The target is ATP synthase subunit delta, from a marine sediment metagenome.

Target sequence (residues cited without a prefix): MEKQKIIEDVFDKALEIILKLNVKEYHNFIKKLILDNIEIGDETIFIGSSDQRKISESFIEDINKELKSKGEKGVLKLSVSYLPIKGGVVIGYGKIRKNISLELLLKNVREESEMQISKDLFN

Starting antibody Fv (heavy chain H: and light chain L:, each numbered sequentially): VH: DVQLQESGPGLVKPSQSLSLTCTVTGYSITNMKRLNWIRQFPGNELEWMGYITRFGRTVYNPSLKSRISITRDTSKNQFFLQLNPVTTEDTATYYCARLEIYDTDKGYWGQGTLVTVSA VL: DIKMTQSPSLMSASPGEKVTMTCSASSSIYAVYWYQQKPRSSPKPWIYLTSNLVSGVPARFSGSGSGTSYSLTISSMEAEDAATYYCQQNKDGLPTFGAGTKLEIK

Predicted structure:
Amino acid sequence: MEKQKIIEDVFDKALEIILKLNVKEYHNFIKKLILDNIEIGDETIFIGSSDQRKISESFIEDINKELKSKGEKGVLKLSVSYLPIKGGVVIGYGKIRKNISLELLLKNVREESEMQISKDLFN
Amino acid sequence: DVQLQESGPGLVKPSQSLSLTCTVTGYSITNMKRLNWIRQFPGNELEWMGYITRFGRTVYNPSLKSRISITRDTSKNQFFLQLNPVTTEDTATYYCARLEIYDTDKGYWGQGTLVTVSA
Amino acid sequence: DIKMTQSPSLMSASPGEKVTMTCSASSSIYAVYWYQQKPRSSPKPWIYLTSNLVSGVPARFSGSGSGTSYSLTISSMEAEDAATYYCQQNKDGLPTFGAGTKLEIK
Repeated sequence: MEKQKIIEDVFDKALEIILKLNVKEYHNFIKKLILDNIEIGDETIFIGSSDQRKISESFIEDINKELKSKGEKGVLKLSVSYLPIKGGVVIGYGKIRKNISLELLLKNVREESEMQISKDLFN
Repeated sequence: DVQLQESGPGLVKPSQSLSLTCTVTGYSITNMKRLNWIRQFPGNELEWMGYITRFGRTVYNPSLKSRISITRDTSKNQFFLQLNPVTTEDTATYYCARLEIYDTDKGYWGQGTLVTVSA
Repeated sequence: DIKMTQSPSLMSASPGEKVTMTCSASSSIYAVYWYQQKPRSSPKPWIYLTSNLVSGVPARFSGSGSGTSYSLTISSMEAEDAATYYCQQNKDGLPTFGAGTKLEIK
């Protein structure tokens, strides 16, 4: 219980630290998430309302220009609807969505860390 | 250590279906963004046929769209080409290829397999 | 559908000669990719995004161009450079290839 609580507190603080990145650092982080996770270049990008002032249509269009410079489709769209996420993005095509939100990314890293700790305990 | 290997019949009769398998070793196809089929005709011209994405979306060459199907089996780490019906004009060496969006030197082509379409 | 035209279809060069081959697109594109293919082998990625050498490609190779006109240059021909070179464009995610330039050693 104490060990699990400490691990949870560390990841909660990591989320806070990531969300306090300056705009340029956050833009680079979000751009990398988008580029690593789109597949065709026609997807819709969803953000949380907390990123409304940081992530704009012009930011997405800069990514579209980069995709086009590599010969890709480069017609990503920023959704007018916000999702209940604290940071990161959700990438959509039709009804299918891929959740790349910060809270889900950190949850996955925490679960992988806890699995490794469990394996070490059973050695 | 990533390897792609084409397999399938080398001879197919006109009006039948061509089916090829690409077997991938050393990496999971669920982590590859795009898995392509490309063919090279006897005159050495190359034609991109299509790809399947990590999430199962397909994009096909418009000239083949009515005849082509690309699928995958993640449990076997394989993806497949079906072209139906074929004519003698489909005689070619067929390659499967791994390409990553924005990957600079991690593209890799299989060895290729010759398919002859002949009565 | 963007047609890629390579010129010349066949050329020869002596060791040490500068080699330039061209690739033209039927409409404006953003970048080209080059492949080297030797007999009985699959094409090998050679140059990406117009001007960047794939790891392991000799520094004597270079690529350039924009819009509809692109080229591959070998500053000093070597015997091992004899091969067929293909260009490829990828605009809108729909690749097309040129017919190739066969380069022979004299």

All structures and outcomes here are computed, with each verdict coming from a model's assessment of the interface and none from an experiment.

## Candidate 1

Tryptophan in place of H:Lys33 and valine in place of H:Ile101 greatly reduce predicted binding relative to the starting design, our current lead. In CDR-H1, the lysine donates a hydrogen bond to the backbone of target Leu35, while the CDR-H3 isoleucine only grazes Glu72. The mutant cannot be placed reliably. Trading a flexible cation for a bulky ring is a plausible cause, though the valine may contribute.

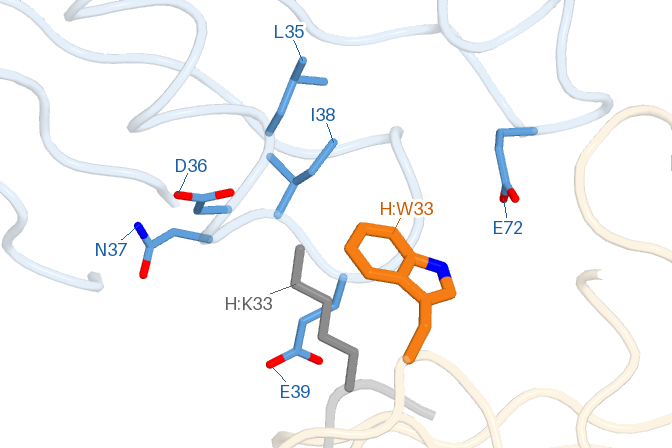
Tryptophan in place of H:Lys33 near target Leu35 to Glu39, with the old side chain gray, the new one orange and target residues blue. Here and below, any dashes link polar atoms that lie close in one sampled model; the discussion ignores those that don't recur across predictions.

## Candidate 2

With tyrosine in place of H:Thr53 and isoleucine in place of H:Arg54, the design scores below the current lead. Both original CDR-H2 residues engage target Glu39, the threonine by a hydrogen bond and the arginine by a salt bridge. The new arrangement is uncertain, but isoleucine cannot pair with an acid, and tyrosine may crowd the space beside Ile40.

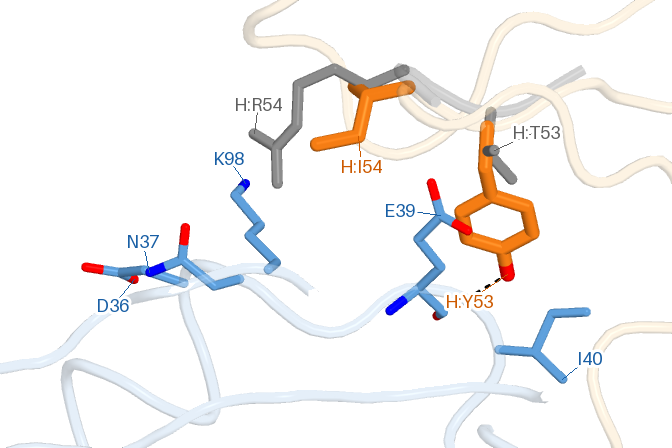
Tyrosine in place of H:Thr53 and isoleucine in place of H:Arg54, with target Glu39, Ile40 and Lys98.

## Candidate 3

Glycine in place of H:Arg57, together with phenylalanine in place of H:Tyr102, is predicted to impair binding severely. The arginine lies against target Ile40 and Tyr93 and forms salt bridges with Asp42 and Glu43, while the CDR-H3 tyrosine rests on Lys70. No dependable complex emerges. Removing the arginine's whole side chain seems costlier than removing a hydroxyl, but the effects are not separated.

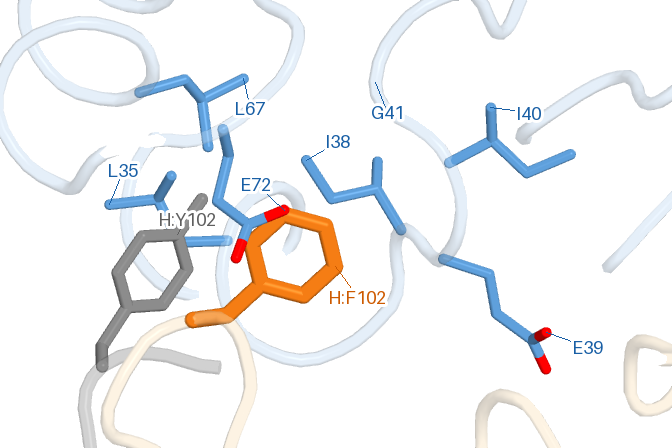
Phenylalanine in place of H:Tyr102, with target Leu35, Ile38, Leu67 and Glu72.

## Candidate 4

This candidate has histidine in place of H:Arg57, phenylalanine in place of L:Tyr30 and aspartate in place of L:Tyr33. It scores far below the current lead. The CDR-L1 tyrosines meet the end of a target helix, L:Tyr30 touching Lys68 and Ser69 and L:Tyr33 hydrogen bonding to the Lys70 backbone. The new contacts are unresolved. Histidine, short and mostly neutral, is probably a poor partner for Asp42 and Glu43, and aspartate lacks tyrosine's reach.

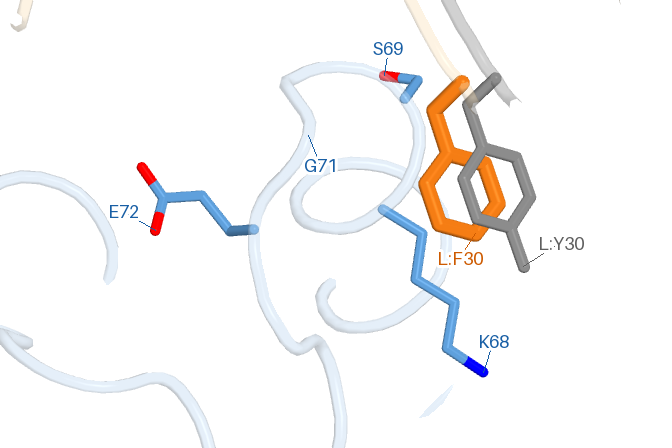
Phenylalanine in place of L:Tyr30, with target Lys68, Ser69, Gly71 and Glu72.

## Candidate 5

Lysine in place of H:Arg54 and asparagine in place of H:Arg57 sharply reduce predicted binding. The arginines normally pair with target Glu39, Asp42 and Glu43, and the model finds no settled position for the mutant. Lysine preserves a charge where asparagine does not, which points tentatively to H:57.

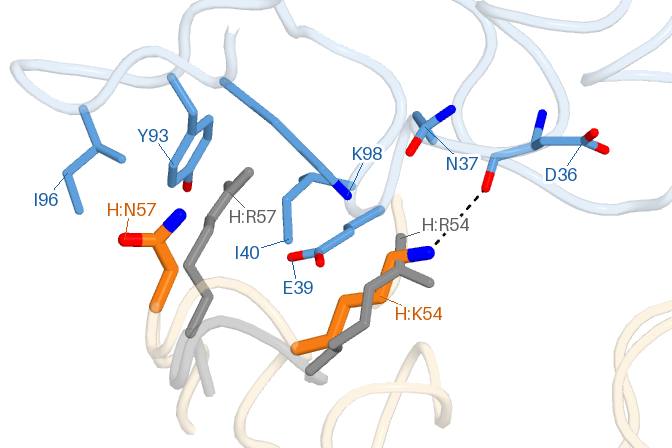
Lysine in place of H:Arg54 and asparagine in place of H:Arg57, with target Glu39, Ile40, Tyr93 and Lys98.

## Candidate 6

Asparagine in place of H:Thr53, on its own, scores far below the current lead. Threonine fits against target Glu39 and Ile40 and hydrogen bonds to the former. Asparagine can also form hydrogen bonds, yet gives no trustworthy placement. With the earlier tyrosine, this suggests that threonine's compact, branched shape matters.

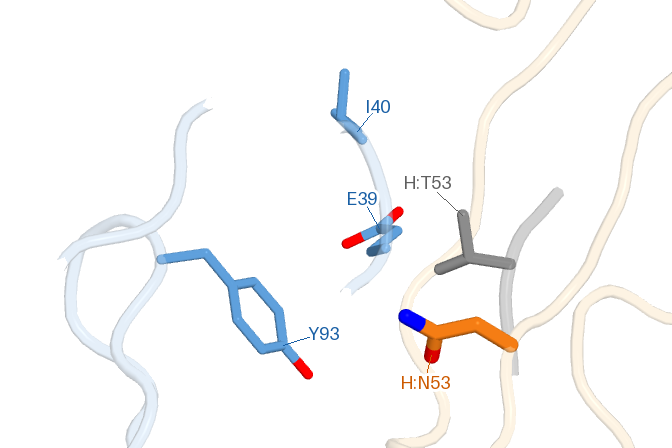
Asparagine in place of H:Thr53, with target Glu39, Ile40 and Tyr93.

## Candidate 7

We combine glutamate in place of H:Arg57, tryptophan in place of H:Tyr102 and asparagine in place of L:Tyr33. Predicted binding is reduced. Glutamate would bring negative charge toward target Asp42 and Glu43, and the other mutations alter both tyrosines that contact Lys70. Repulsion is a reasonable guess, but the modelled complex is too uncertain to confirm it.

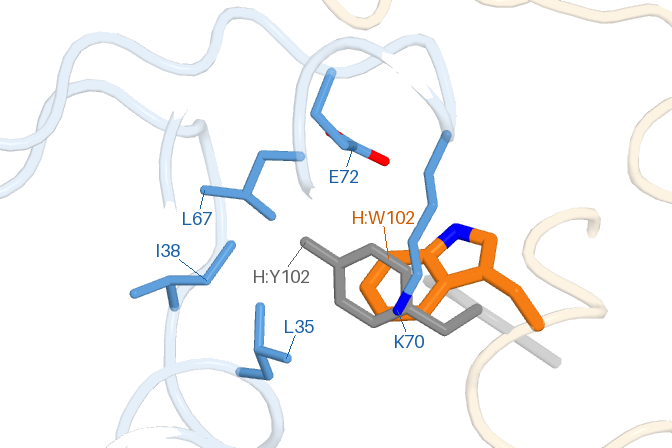
Tryptophan in place of H:Tyr102, with target Leu67, Lys70 and Glu72.

## Candidate 8

Arginine in place of L:Gly93 is predicted to impair binding greatly. This CDR-L3 glycine and its neighbour L:Asp92 form backbone-to-backbone hydrogen bonds with target Gly71. Such a close approach may need glycine's small size or unusual backbone freedom, which could explain why the mutant docks without confidence.

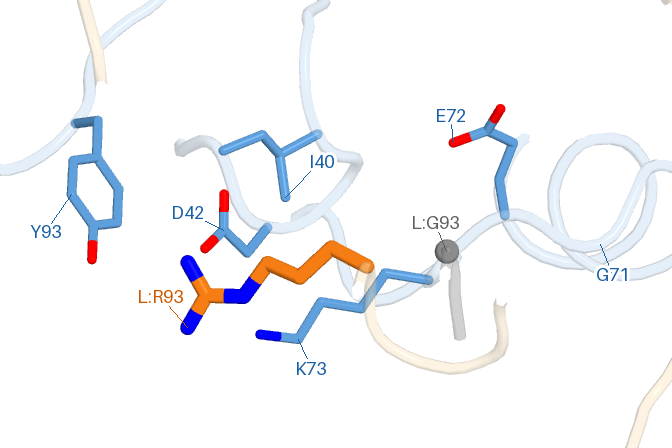
Arginine in place of L:Gly93, with target Asp42, Gly71, Glu72 and Lys73.

## Candidate 9

With lysine in place of H:Phe55 and arginine in place of H:Tyr102, predicted binding is reduced. The lysine keeps phenylalanine's contacts with target Glu39 but touches Ile96 instead of Lys98. The arginine leaves Lys70, lies against Glu72 and hydrogen bonds to the Leu35 backbone. H:Lys33 loses its own bond to Leu35, while H:Arg34 gains one to the Ile40 backbone. Both new cations replace rings that lay against target lysines, so like charges may be responsible.

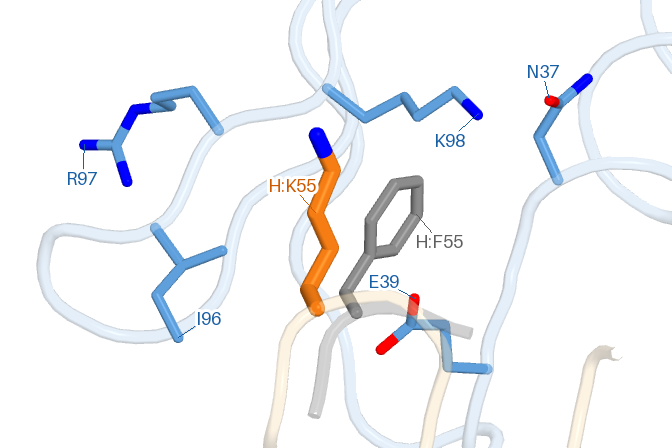
Lysine in place of H:Phe55, with target Glu39, Ile96 and Lys98.

## Candidate 10

Proline in place of L:Leu49 leaves predicted binding essentially unchanged, so we keep the leucine. Either residue touches target Lys70 from CDR-L2. Elsewhere, H:Tyr102 gains a hydrogen bond to Glu66 and L:Tyr33 one to Glu72, while the CDR-L3 backbone bonds to Gly71 disappear. These changes may offset each other.

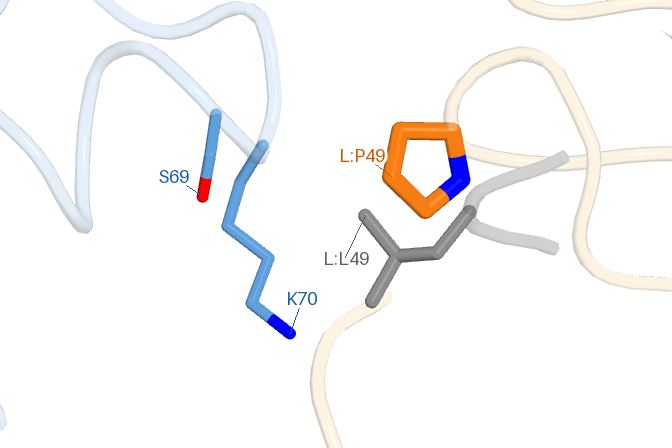
Proline in place of L:Leu49, with target Ser69 and Lys70.

## Candidate 11

Valine in place of L:Ala31 scores above the current lead and is carried forward. Alanine only brushes target Ser69, whereas valine reaches Lys70, probably covering part of its hydrocarbon chain. H:Lys33 also gains a hydrogen bond to the Ile38 backbone, and L:Tyr33 loses its bond to the Lys70 backbone. As the only mutation, this modest enlargement in CDR-L1 earns the credit.

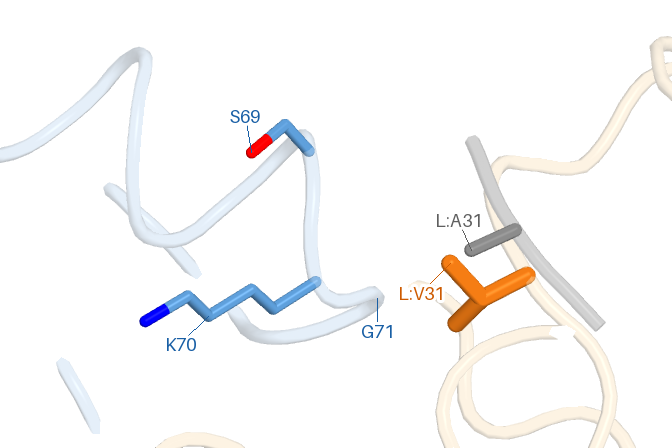
Valine in place of L:Ala31, with target Ser69, Lys70 and Gly71.

## Candidate 12

Proline in place of H:Glu100 and lysine in place of L:Tyr30 improve predicted binding, and both join the current lead. Neither residue at H:100 makes a lasting target contact. The lysine retains tyrosine's contacts with Ser69 and Gly71 but lets go of Lys68.

Across the interface, H:Lys33 adds a hydrogen bond to the Asp36 backbone and touches Glu39. H:Arg34 gains a bond to Glu39 through its own backbone, while H:Thr53 and H:Phe55 lose theirs to that residue. Proline may reshape CDR-H3, or the extra positive charge may suit this acidic patch, but neither mutation is tested alone.

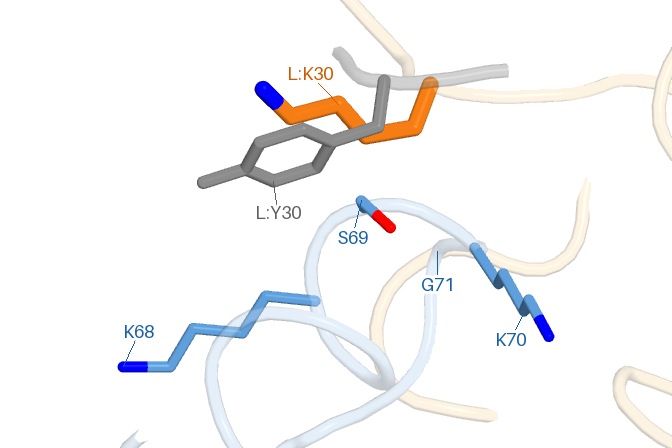
Lysine in place of L:Tyr30, with target Lys68, Ser69 and Gly71.

## Candidate 13

With leucine in place of H:Phe55 and glutamate in place of H:Asp103, the design scores about level with the current lead, and neither is kept. Leucine preserves the contacts with target Ile96 and Lys98, so an aromatic ring appears unnecessary. Glutamate, like aspartate, sits near the similarly charged Asp36. H:Tyr102 merely moves its hydrogen bond from the Ile38 backbone to that of Leu35.

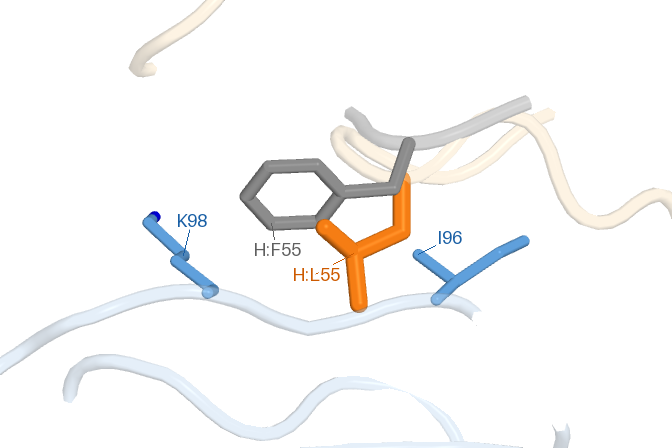
Leucine in place of H:Phe55, with target Ile96 and Lys98.

## Candidate 14

Isoleucine in place of H:Lys33 and glutamate in place of H:Arg54 are predicted to impair binding. The lysine hydrogen bonds to the backbone of target Leu35, Asp36 and Ile38, whereas isoleucine only skims Ile38 and Glu39. Glutamate turns the arginine's like-charge encounter with Lys98 into a salt bridge, but gives up the Asn37 backbone bond and replaces attraction to Glu39 with repulsion. H:Thr53 and H:Phe55 regain bonds to Glu39 as H:Arg34 loses one. The lost cations probably outweigh these gains.

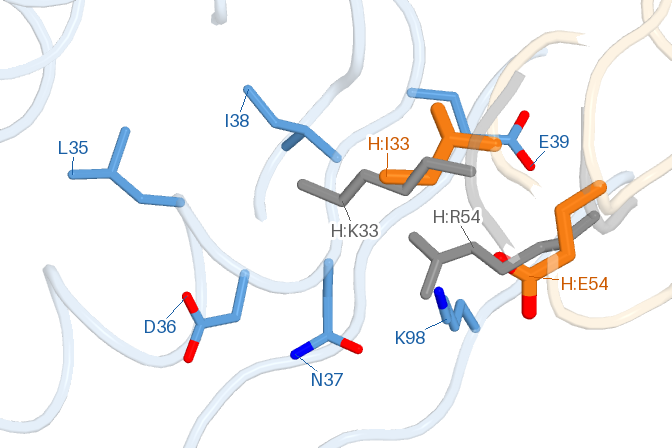
Glutamate in place of H:Arg54 and isoleucine in place of H:Lys33, with target Leu35 to Glu39 and Lys98.

## Candidate 15

Here we have arginine in place of H:Lys33, isoleucine in place of H:Phe55 and threonine in place of L:Asn90. Predicted binding is improved, and this becomes the current lead. Arginine keeps the bonds to the backbone of target Leu35, Asp36 and Ile38, where a helix ends and exposed carbonyls generally suit a cation. Isoleucine rests on Glu39 instead of Ile96 and Lys98. In CDR-L3, threonine trades asparagine's hydrogen bond to Glu72 for contact with Gly71.

Nearby, H:Tyr51 takes over from H:Thr53 against Ile40, H:Arg54 shifts a hydrogen bond from the Asn37 backbone to that of Ile38, and H:Arg57 regains its salt bridge with Glu43. The credit belongs to the mutations as a group.

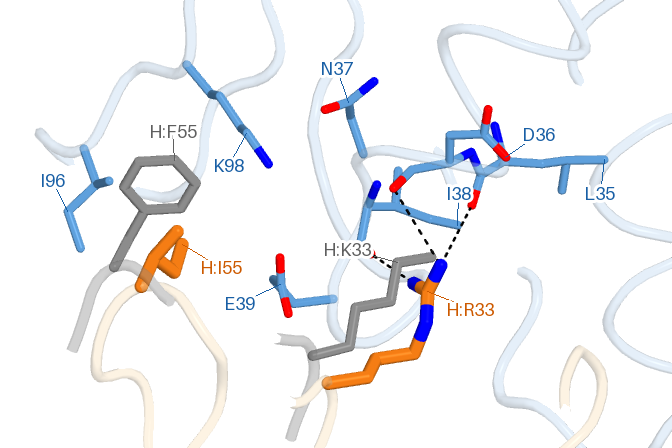
Arginine in place of H:Lys33 and isoleucine in place of H:Phe55, with target Leu35 to Glu39, Ile96 and Lys98.

## Candidate 16

Glutamate in place of L:Thr90 scores below the current lead and is dropped. Threonine sits against target Gly71, whereas glutamate brings negative charge close to Glu72, and the backbone bond from L:Gly93 to Gly71 is lost. Repulsion probably disturbs the loop, since neutral asparagine and threonine are both accommodated.

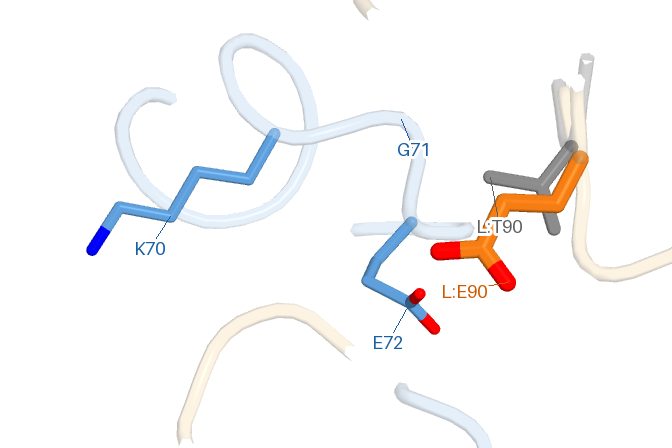
Glutamate in place of L:Thr90, with target Lys70, Gly71 and Glu72.

## What the predictions favor

Candidate 15 is the best overall, with a confidently modelled interface and predicted binding far above the start. It carries the new residues H:Arg33, H:Ile55, H:Pro100, L:Lys30, L:Val31 and L:Thr90.

Final sequence: VH: DVQLQESGPGLVKPSQSLSLTCTVTGYSITNMRRLNWIRQFPGNELEWMGYITRIGRTVYNPSLKSRISITRDTSKNQFFLQLNPVTTEDTATYYCARLPIYDTDKGYWGQGTLVTVSA VL: DIKMTQSPSLMSASPGEKVTMTCSASSSIKVVYWYQQKPRSSPKPWIYLTSNLVSGVPARFSGSGSGTSYSLTISSMEAEDAATYYCQQTKDGLPTFGAGTKLEIK

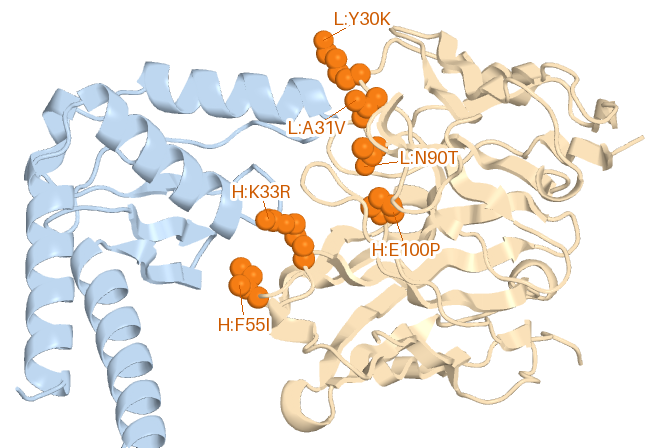
The final complex, with the target pale blue, the binder pale orange and side chains that differ from the start as orange spheres.

Along target Leu35 to Glu43, the predictions favor long, positive side chains: arginine or lysine at H:33 for the exposed backbone, H:Arg54 for Glu39, and H:Arg57 for Asp42 and Glu43. H:Arg34, never varied, links this stretch to Glu72. Between these charges, the model prefers compact threonine at H:53 and a hydrophobic residue at H:55.

Around target Lys70 and Gly71, it favors close, uncharged contacts from H:Tyr102, L:Val31 and L:Leu49, a small neutral residue at L:90, and glycine at L:93 for backbone pairing. Lysine at L:30 and proline at H:100 are supported only as a pair.

The clearest things to avoid, each tested alone, are asparagine at H:53, arginine at L:93 and an acid at L:90 beside Glu72. Removing the positive charge at H:33, H:54 or H:57 is also consistently predicted to impair binding, though always in combination with other mutations.